The target is the bacterial addiction module toxin RelE: MQTIVELPEYIQRASRLLSEPEKKGIINYLASHPQSGAIMQGTGGIRKFRWASGNKGKSGGVRVIYYYYNKLIPLFLLTVFGKNEKDNLSKSERNELAKFANLLSKNYGEPDV

The starting binder is a nanobody, numbered sequentially along its chain: QVQLQESGGGLVQPGGSLRLSCAASGFTSSIILMRWYRQAPGEEREFVAFIVVPADFTNYADSVKGRFTISRDNGKNTLYLQMNSLKPEDTAVYFCVAMTSGFRDSWGQGTQVTVSS

Co-folded model of the target and the binder:
Amino acid sequence: MQTIVELPEYIQRASRLLSEPEKKGIINYLASHPQSGAIMQGTGGIRKFRWASGNKGKSGGVRVIYYYYNKLIPLFLLTVFGKNEKDNLSKSERNELAKFANLLSKNYGEPDV
Amino acid sequence: QVQLQESGGGLVQPGGSLRLSCAASGFTSSIILMRWYRQAPGEEREFVAFIVVPADFTNYADSVKGRFTISRDNGKNTLYLQMNSLKPEDTAVYFCVAMTSGFRDSWGQGTQVTVSS
Repeated sequence: MQTIVELPEYIQRASRLLSEPEKKGIINYLASHPQSGAIMQGTGGIRKFRWASGNKGKSGGVRVIYYYYNKLIPLFLLTVFGKNEKDNLSKSERNELAKFANLLSKNYGEPDV
Repeated sequence: QVQLQESGGGLVQPGGSLRLSCAASGFTSSIILMRWYRQAPGEEREFVAFIVVPADFTNYADSVKGRFTISRDNGKNTLYLQMNSLKPEDTAVYFCVAMTSGFRDSWGQGTQVTVSS
């Protein structure tokens, strides 16, 4: 079972974008499938995956941004945004996330690929 | 915005200890990660340690592992670095750095640590 840590931005945004069952569903899914999200280019392992929220389909679901390295460190839920709110992270944001990923992974063995 | 103020630097003999503090103010609820970096004269800034705010997950540079401890006061957004068994090579300006929810870094002004006989 993968340990999951929710960062403050994820908590704040998820409270506005997702119901409690949907939040639990995301956590349960990622705990079982931590590598399911696509790695974001240039971030050193930050992943993005799409979550379709029930019948919110008229405006789309959400995109969950998280970091998974291996089972030795927690999976970090970094942020979440609505499909219409933001399509992707900027290059500047991705560069900062790459620094974050590198710091987290130091001395915790090899990444799970 | 987040503002950071370091304190606790000074002159210490080899083998001694110091505790650095970093007080965060402003939009501190947006902080997701806090770090210590250091810079010796003529060198590039070097990572020392980090702490992820909500879980207190920590990591250290190899050069300080076992000697330095990063921690925070959960109620006050104050970051600490306990430095034990100090060596001359630990001499540097130490910077507190906070990453906020926009994934932007805010840097403190730094505090000097000098390890010398």

All structures here are computed, and every effect on binding is inferred from those models rather than measured.

## Mutant 1: V52→I

V52, in the binder's CDR2, rests against F76 on a strand of the target. With V52→I, predicted binding comes out about equal to that of the starting design. The isoleucine keeps F76 and also reaches the target's helical F100 and L104. There seems to be room for an extra methyl group but little reward for it, and the starting sequence remains the working design.

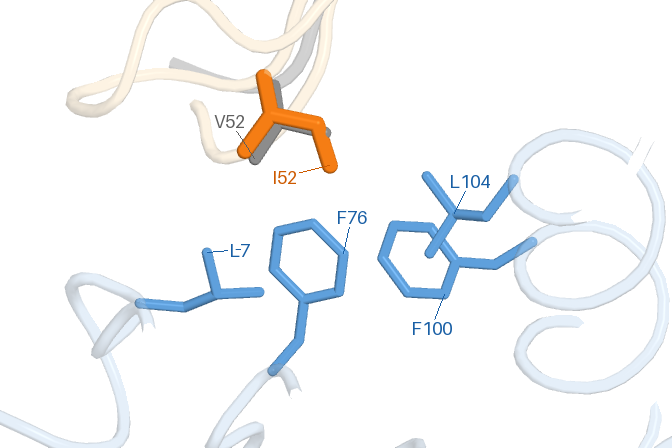
V52→I beside target L7, F76, F100 and L104, with the old side chain in gray, the new one in orange and target residues in blue. The close-ups each come from a single predicted structure, whose polar contacts are dashed; the description keeps to bonds found in a majority of the models.

## Mutant 2: F103→G

The binder's F103, in CDR3, lies against the target's L78, T79 and L97, bridging a strand and a helix. The computed binding call for F103→G is a loss. The model cannot place this mutant reliably, so there are no new contacts to read. Glycine removes the whole ring and loosens the loop, and either could be costly. F103 stays.

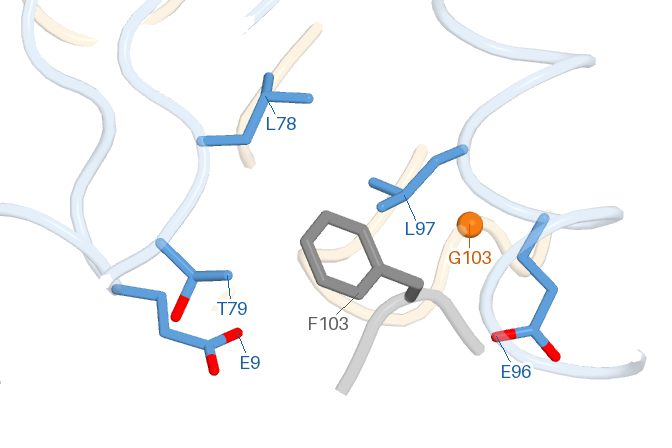
F103→G with target L78, T79 and L97.

## Mutant 3: S29→G/P54→Y/F103→H

The binder's S29, in CDR1, grazes target P8, while P54, in CDR2, sits against target L7 and P8. F103 holds its place by target L78, T79 and L97. The complex with this triple mutant is predicted to be less tight than with the working design, and its geometry is uncertain. A bulky tyrosine at 54 or a more polar ring at 103 could be responsible, but the three effects cannot be separated. None is kept.

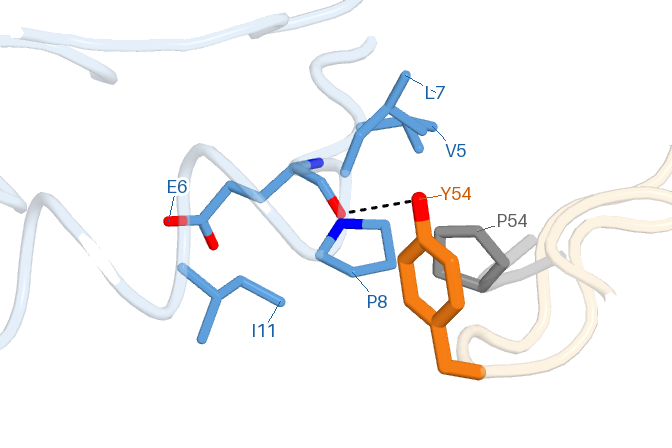
P54→Y with the target stretch from V5 to P8, and I11.

## Mutant 4: S101→H

S101, in the binder's CDR3, lies against E9 on a target helix. With S101→H, modelled binding is about level with the working design. The histidine only brushes E9, so its larger ring apparently fits without finding anything useful to do. Serine stays.

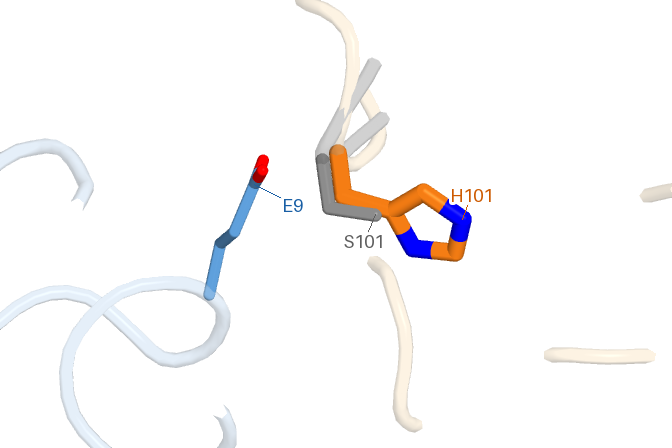
S101→H next to target E9.

## Mutant 5: G102→R

The binder's G102, also in CDR3, makes glancing contact with target E9 and E93. The predicted call for G102→R is essentially no change. Arginine might look suited to two glutamates, but it ends up near the target's R13, a like charge, and binder F57 loses touch with target F76. Any attraction to the acids may be offset by that repulsion. The substitution is not kept.

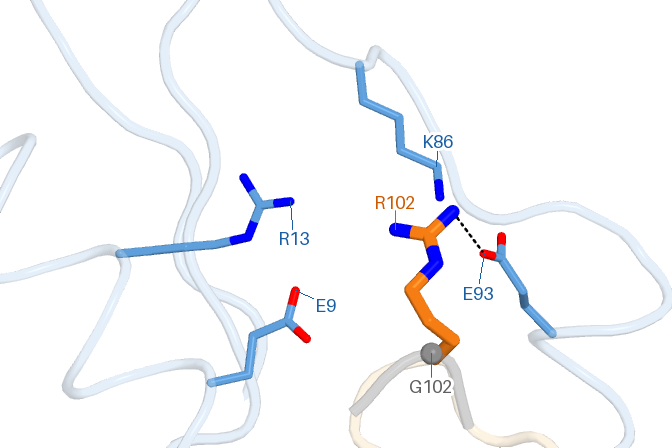
G102→R among target E9, R13, K86 and E93.

## Mutant 6: F103→L

Here leucine replaces the binder ring that contacts target L78, T79 and L97. The F103→L mutant is expected to bind less tightly than the working design, and no dependable structure emerges. Since leucine is also nonpolar, hydrophobicity alone seems insufficient. The site probably needs the reach and flat face of phenylalanine, which would fit the glycine result too. F103 is retained.

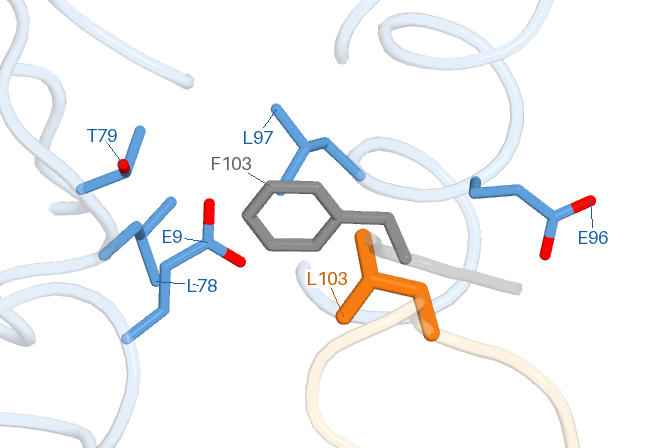
F103→L with target L78, T79 and L97.

## Mutant 7: F50→M

F50, in the binder's CDR2, presses against L103 and L104 on a target helix. With F50→M, predicted binding comes out stronger, and this becomes the working design. Methionine keeps both leucines. Elsewhere, the backbone of binder G102 gains a hydrogen bond to target E9, while binder F103 lets go of target L78. A flexible side chain may fit the leucines more easily than a rigid ring and let the nanobody settle a little differently.

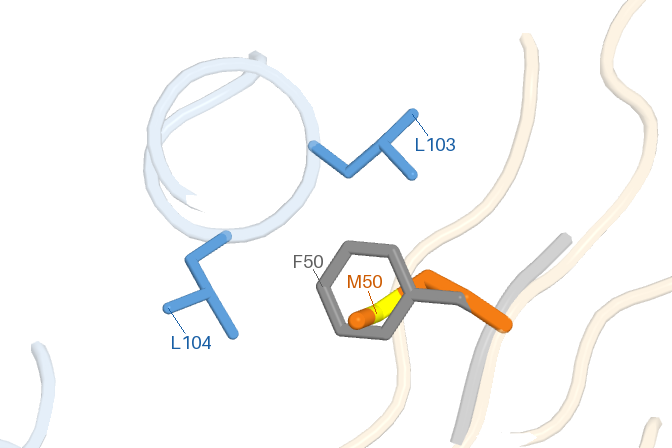
F50→M against target L103 and L104.

## Mutant 8: M99→H

The binder's M99, in CDR3, lay against target F100 at the start and now just skims target E96. The computed call for M99→H is a large loss, with no trustworthy placement of the binder. So light a contact does not explain it. Perhaps methionine supports the shape of CDR3, or a rigid, polar imidazole fits poorly near F100. M99 stays.

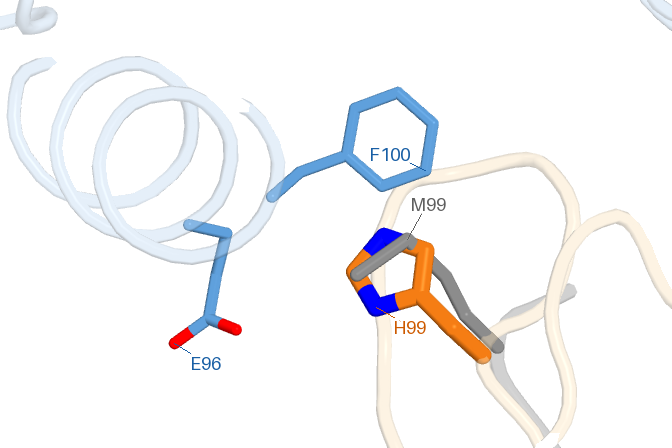
M99→H near target E96 and F100.

## Mutant 9: P54→L/N59→V/S101→D

The binder's P54 contacts target L7 and P8, and S101 lightly touches target E9. N59, in CDR2, hydrogen-bonds to the backbone of target L103 and K106 and leans on Y108. This mutant is predicted to bind far less tightly than the working design, and its pose is unresolved. Valine cannot make asparagine's side-chain hydrogen bonds, aspartate would bring a negative charge toward E9, and leucine may crowd position 54. Any of these could contribute, and all are dropped.

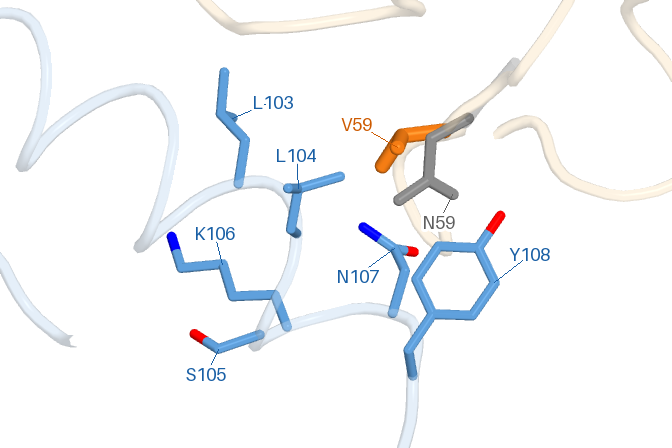
N59→V beside the target segment from L103 to Y108.

## Mutant 10: P54→S/S101→I/D105→N

Again the binder's P54 starts against target L7 and P8, with S101 at the fringe of E9. D105, in CDR3, sits near a like charge, the target's E96. With these three substitutions, modelled binding is stronger, and all pass into the working design.

S54 hydrogen-bonds to the backbone of target E6, I101 makes fuller contact with E9, and N105 hydrogen-bonds to E96, although binder R35 loses its contact with target L103. Swapping the acid for an amide plausibly turns a repulsion into an attraction with little change of shape. Still, each substitution forms a reasonable contact, and none can be credited alone.

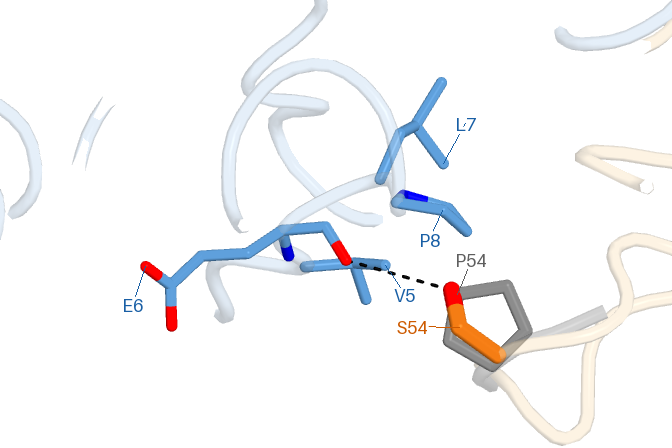
P54→S alongside target V5, E6, L7 and P8.

## Mutant 11: G102→I

The binder's G102 now hydrogen-bonds through its backbone to target E9. The predicted call for G102→I is a loss. Isoleucine reaches target L97, but binder M50 parts from target L103, binder F103 from T79, and binder N105 no longer bonds to E96. Arginine was tolerated here in an earlier background, so size alone is an unlikely cause. Branching close to the backbone may distort the loop and shift the binder. Glycine stays.

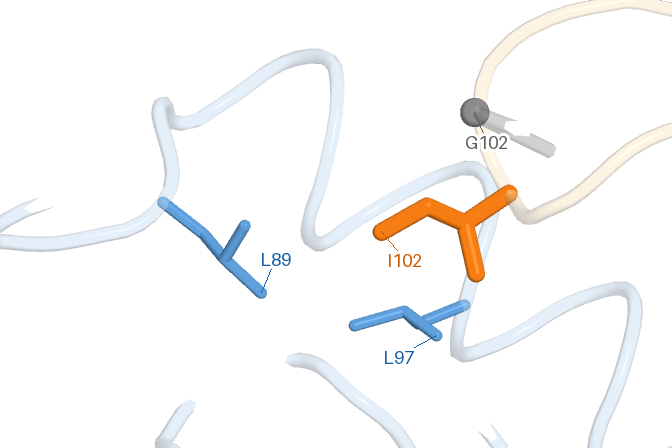
G102→I with target L89 and L97, the old binder laid onto the new pose.

## Mutant 12: S54→Y

The binder's S54 hydrogen-bonds to the backbone of E6, on a target strand. The S54→Y complex is computed to be far less tight than that of the working design, and the binder has no well-defined position. Tyrosine has a hydroxyl too, but holds it much farther out on a large ring. Space beside the strand is probably limited, consistent with the earlier losses that included tyrosine or leucine here. Serine is retained.

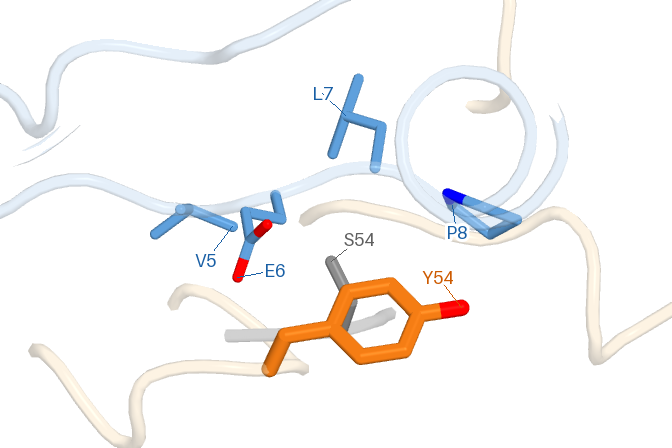
S54→Y beside target V5 through P8.

## Mutant 13: T58→A/N59→A/G102→L

In the binder's CDR2, T58 grazes target Y108, and N59 hydrogen-bonds to the backbone of target L103, L104 and K106. G102 has its backbone bond to target E9. With this triple substitution, predicted binding comes out far weaker, and the model gives no reliable arrangement. N59 appears to cap the end of the target helix, which alanine cannot do. Leucine at 102 could also disturb CDR3, however, so the cause remains open. The working design is unchanged.

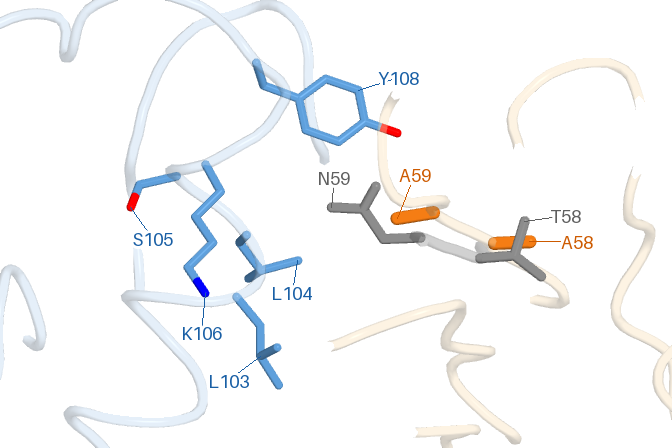
T58→A and N59→A near target L103 through K106, and Y108.

## Mutant 14: L33→I

L33, in the binder's CDR1, touches the ring of target F100. The modelled call for L33→I is little or no change. Isoleucine meets the same ring, which suggests that the contact is indifferent to where the side chain branches. Leucine remains in the working design.

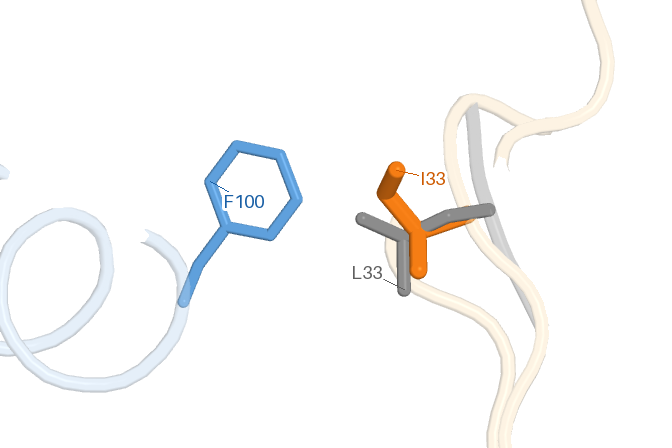
L33→I against target F100.

## Mutant 15: M50→F/S54→T/F57→Q

All three sites are in the binder's CDR2. M50 contacts target F100, L103 and L104, S54 bonds to the E6 backbone, and F57 nestles among target I73, P74, F76, L104 and Y108. The mutant is expected to bind far less tightly than the working design, and cannot be positioned with confidence. It reverses the favorable change at 50, adds a branch at 54 and puts a polar amide in a hydrophobic site. The last is a natural suspect but is not isolated. None carries forward.

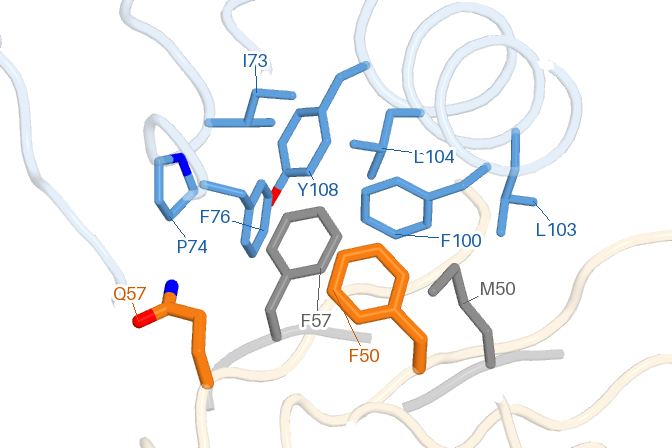
M50→F and F57→Q with target I73, P74, F76, F100, L103, L104 and Y108.

## Mutant 16: N105→K

The binder's N105 hydrogen-bonds to target E96. With N105→K, predicted binding is far weaker, and the pose is too uncertain to interpret. One might expect a salt bridge to E96, but the target's K99 is also nearby, and lysine may be too long to use the partner that asparagine reaches. A short, neutral side chain seems to suit this mixed-charge surface better than either charge tried. N105 stays.

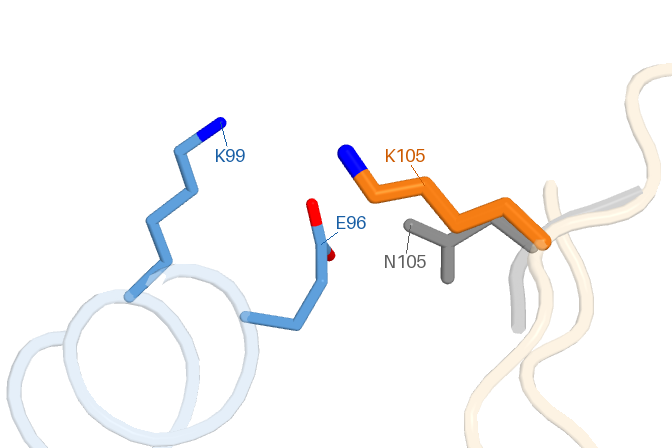
N105→K near target E96 and K99, the mutant laid onto the earlier design's pose.

## Mutant 17: F57→M

The binder's F57 occupies the patch formed by target I73, P74, F76, L104 and Y108. The computed call for F57→M is no real change. Methionine keeps all of these but P74, while binder M99 gains contact with target E96 and binder F103 with E93. A sizeable nonpolar side chain thus seems sufficient, aromatic or not. The working design keeps phenylalanine.

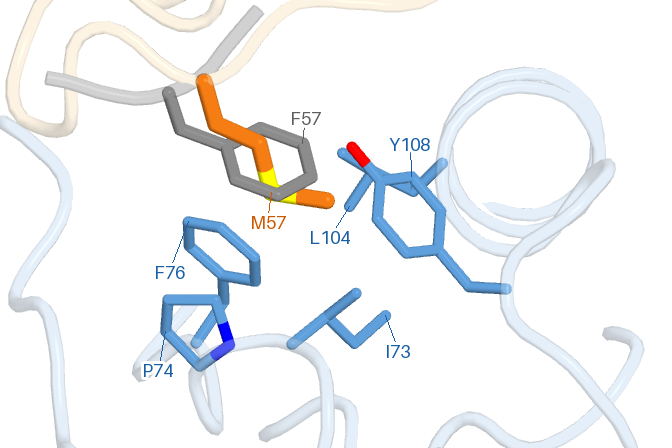
F57→M among target I73, P74, F76, L104 and Y108.

## Mutant 18: L33→D

The binder's L33 still lies against target F100. The L33→D mutant is predicted to bind far more tightly, and becomes the working design. Aspartate stays in contact with F100, and the surrounding fit grows closer: binder R35 regains target L103, framework F47 reaches target K106, and binder V52 meets F100.

An acid beside a phenyl ring is an unexpected gain, and these contacts do not fully explain it. A smaller side chain may let the helix sit closer, which isoleucine, being leucine's size, would not. The carboxylate might also steady the binder's own R35, though that is conjecture.

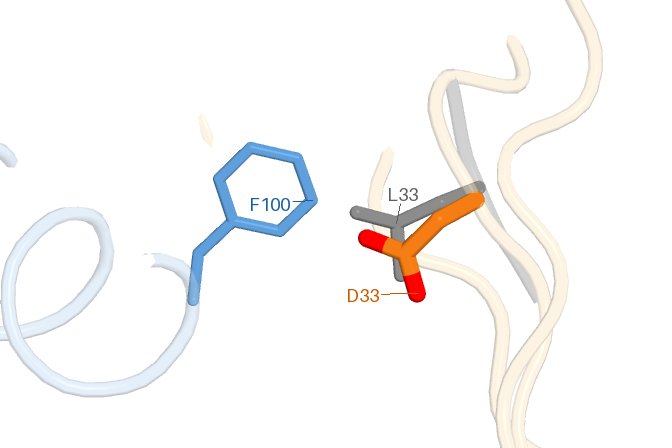
L33→D next to target F100.

## Mutant 19: I101→P

The binder's I101 lies against target P8 and E9. With I101→P, modelled binding comes out weaker than for the working design. Proline loses P8 and only grazes E9. Serine and histidine were interchangeable here despite their modest contacts, so lost surface may be only part of the reason. Proline also constrains the backbone just before G102 and its hydrogen bond. Isoleucine stays.

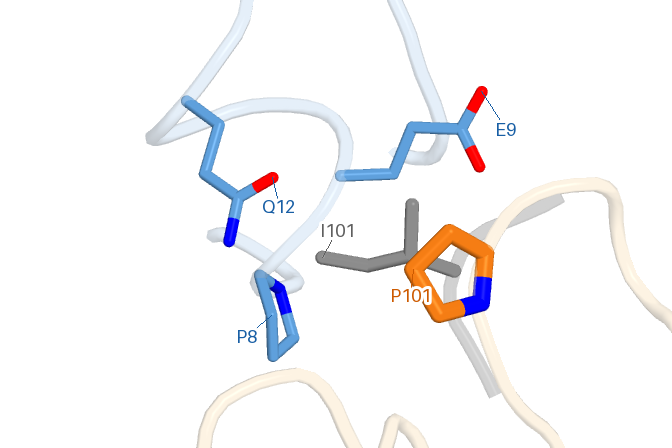
I101→P with target P8, E9 and Q12.

## What the predictions favor

The best design overall is mutant 18, which carries L33→D/F50→M/P54→S/S101→I/D105→N. Its interface is modelled with confidence, and its predicted binding is far stronger than at the start.

Its sequence is: QVQLQESGGGLVQPGGSLRLSCAASGFTSSIIDMRWYRQAPGEEREFVAMIVVSADFTNYADSVKGRFTISRDNGKNTLYLQMNSLKPEDTAVYFCVAMTIGFRNSWGQGTQVTVSS

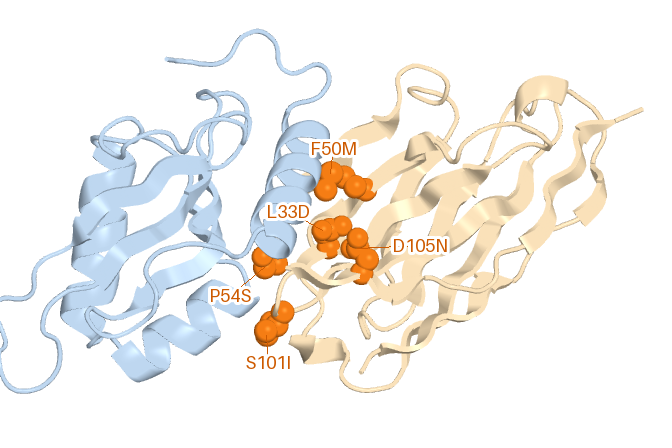
The final complex, with the target in pale blue, the binder in pale orange and side chains that differ from the start as orange spheres.

The predictions favor a binder that covers the target's hydrophobic F100, L103 and L104 and the neighboring I73, P74, F76 and Y108. On the binder, that means flexible methionine at 50, valine or isoleucine at 52, phenylalanine or methionine at 57, and methionine rather than histidine at 99. Position 103 needs its phenylalanine, lying against target T79 and L97. Not every position by this patch should be greasy, since aspartate at 33 gives the largest predicted gain.

Around that core, the models prefer short polar groups: binder N59 for the backbone at the end of the target helix, framework D62 for target N107, and binder N105 for target E96. Glycine at 102 bonds to target E9 through its backbone, with I101 alongside. The support for N59, I101 and serine at 54 comes partly or wholly from combined substitutions, and the S54 hydrogen bond is not evident in the final model.

The changes to avoid in the binder, by these predictions, are bulk at 54, proline at 101, isoleucine at 102, a smaller side chain at 103, and lysine at 105, however inviting the nearby glutamate looks.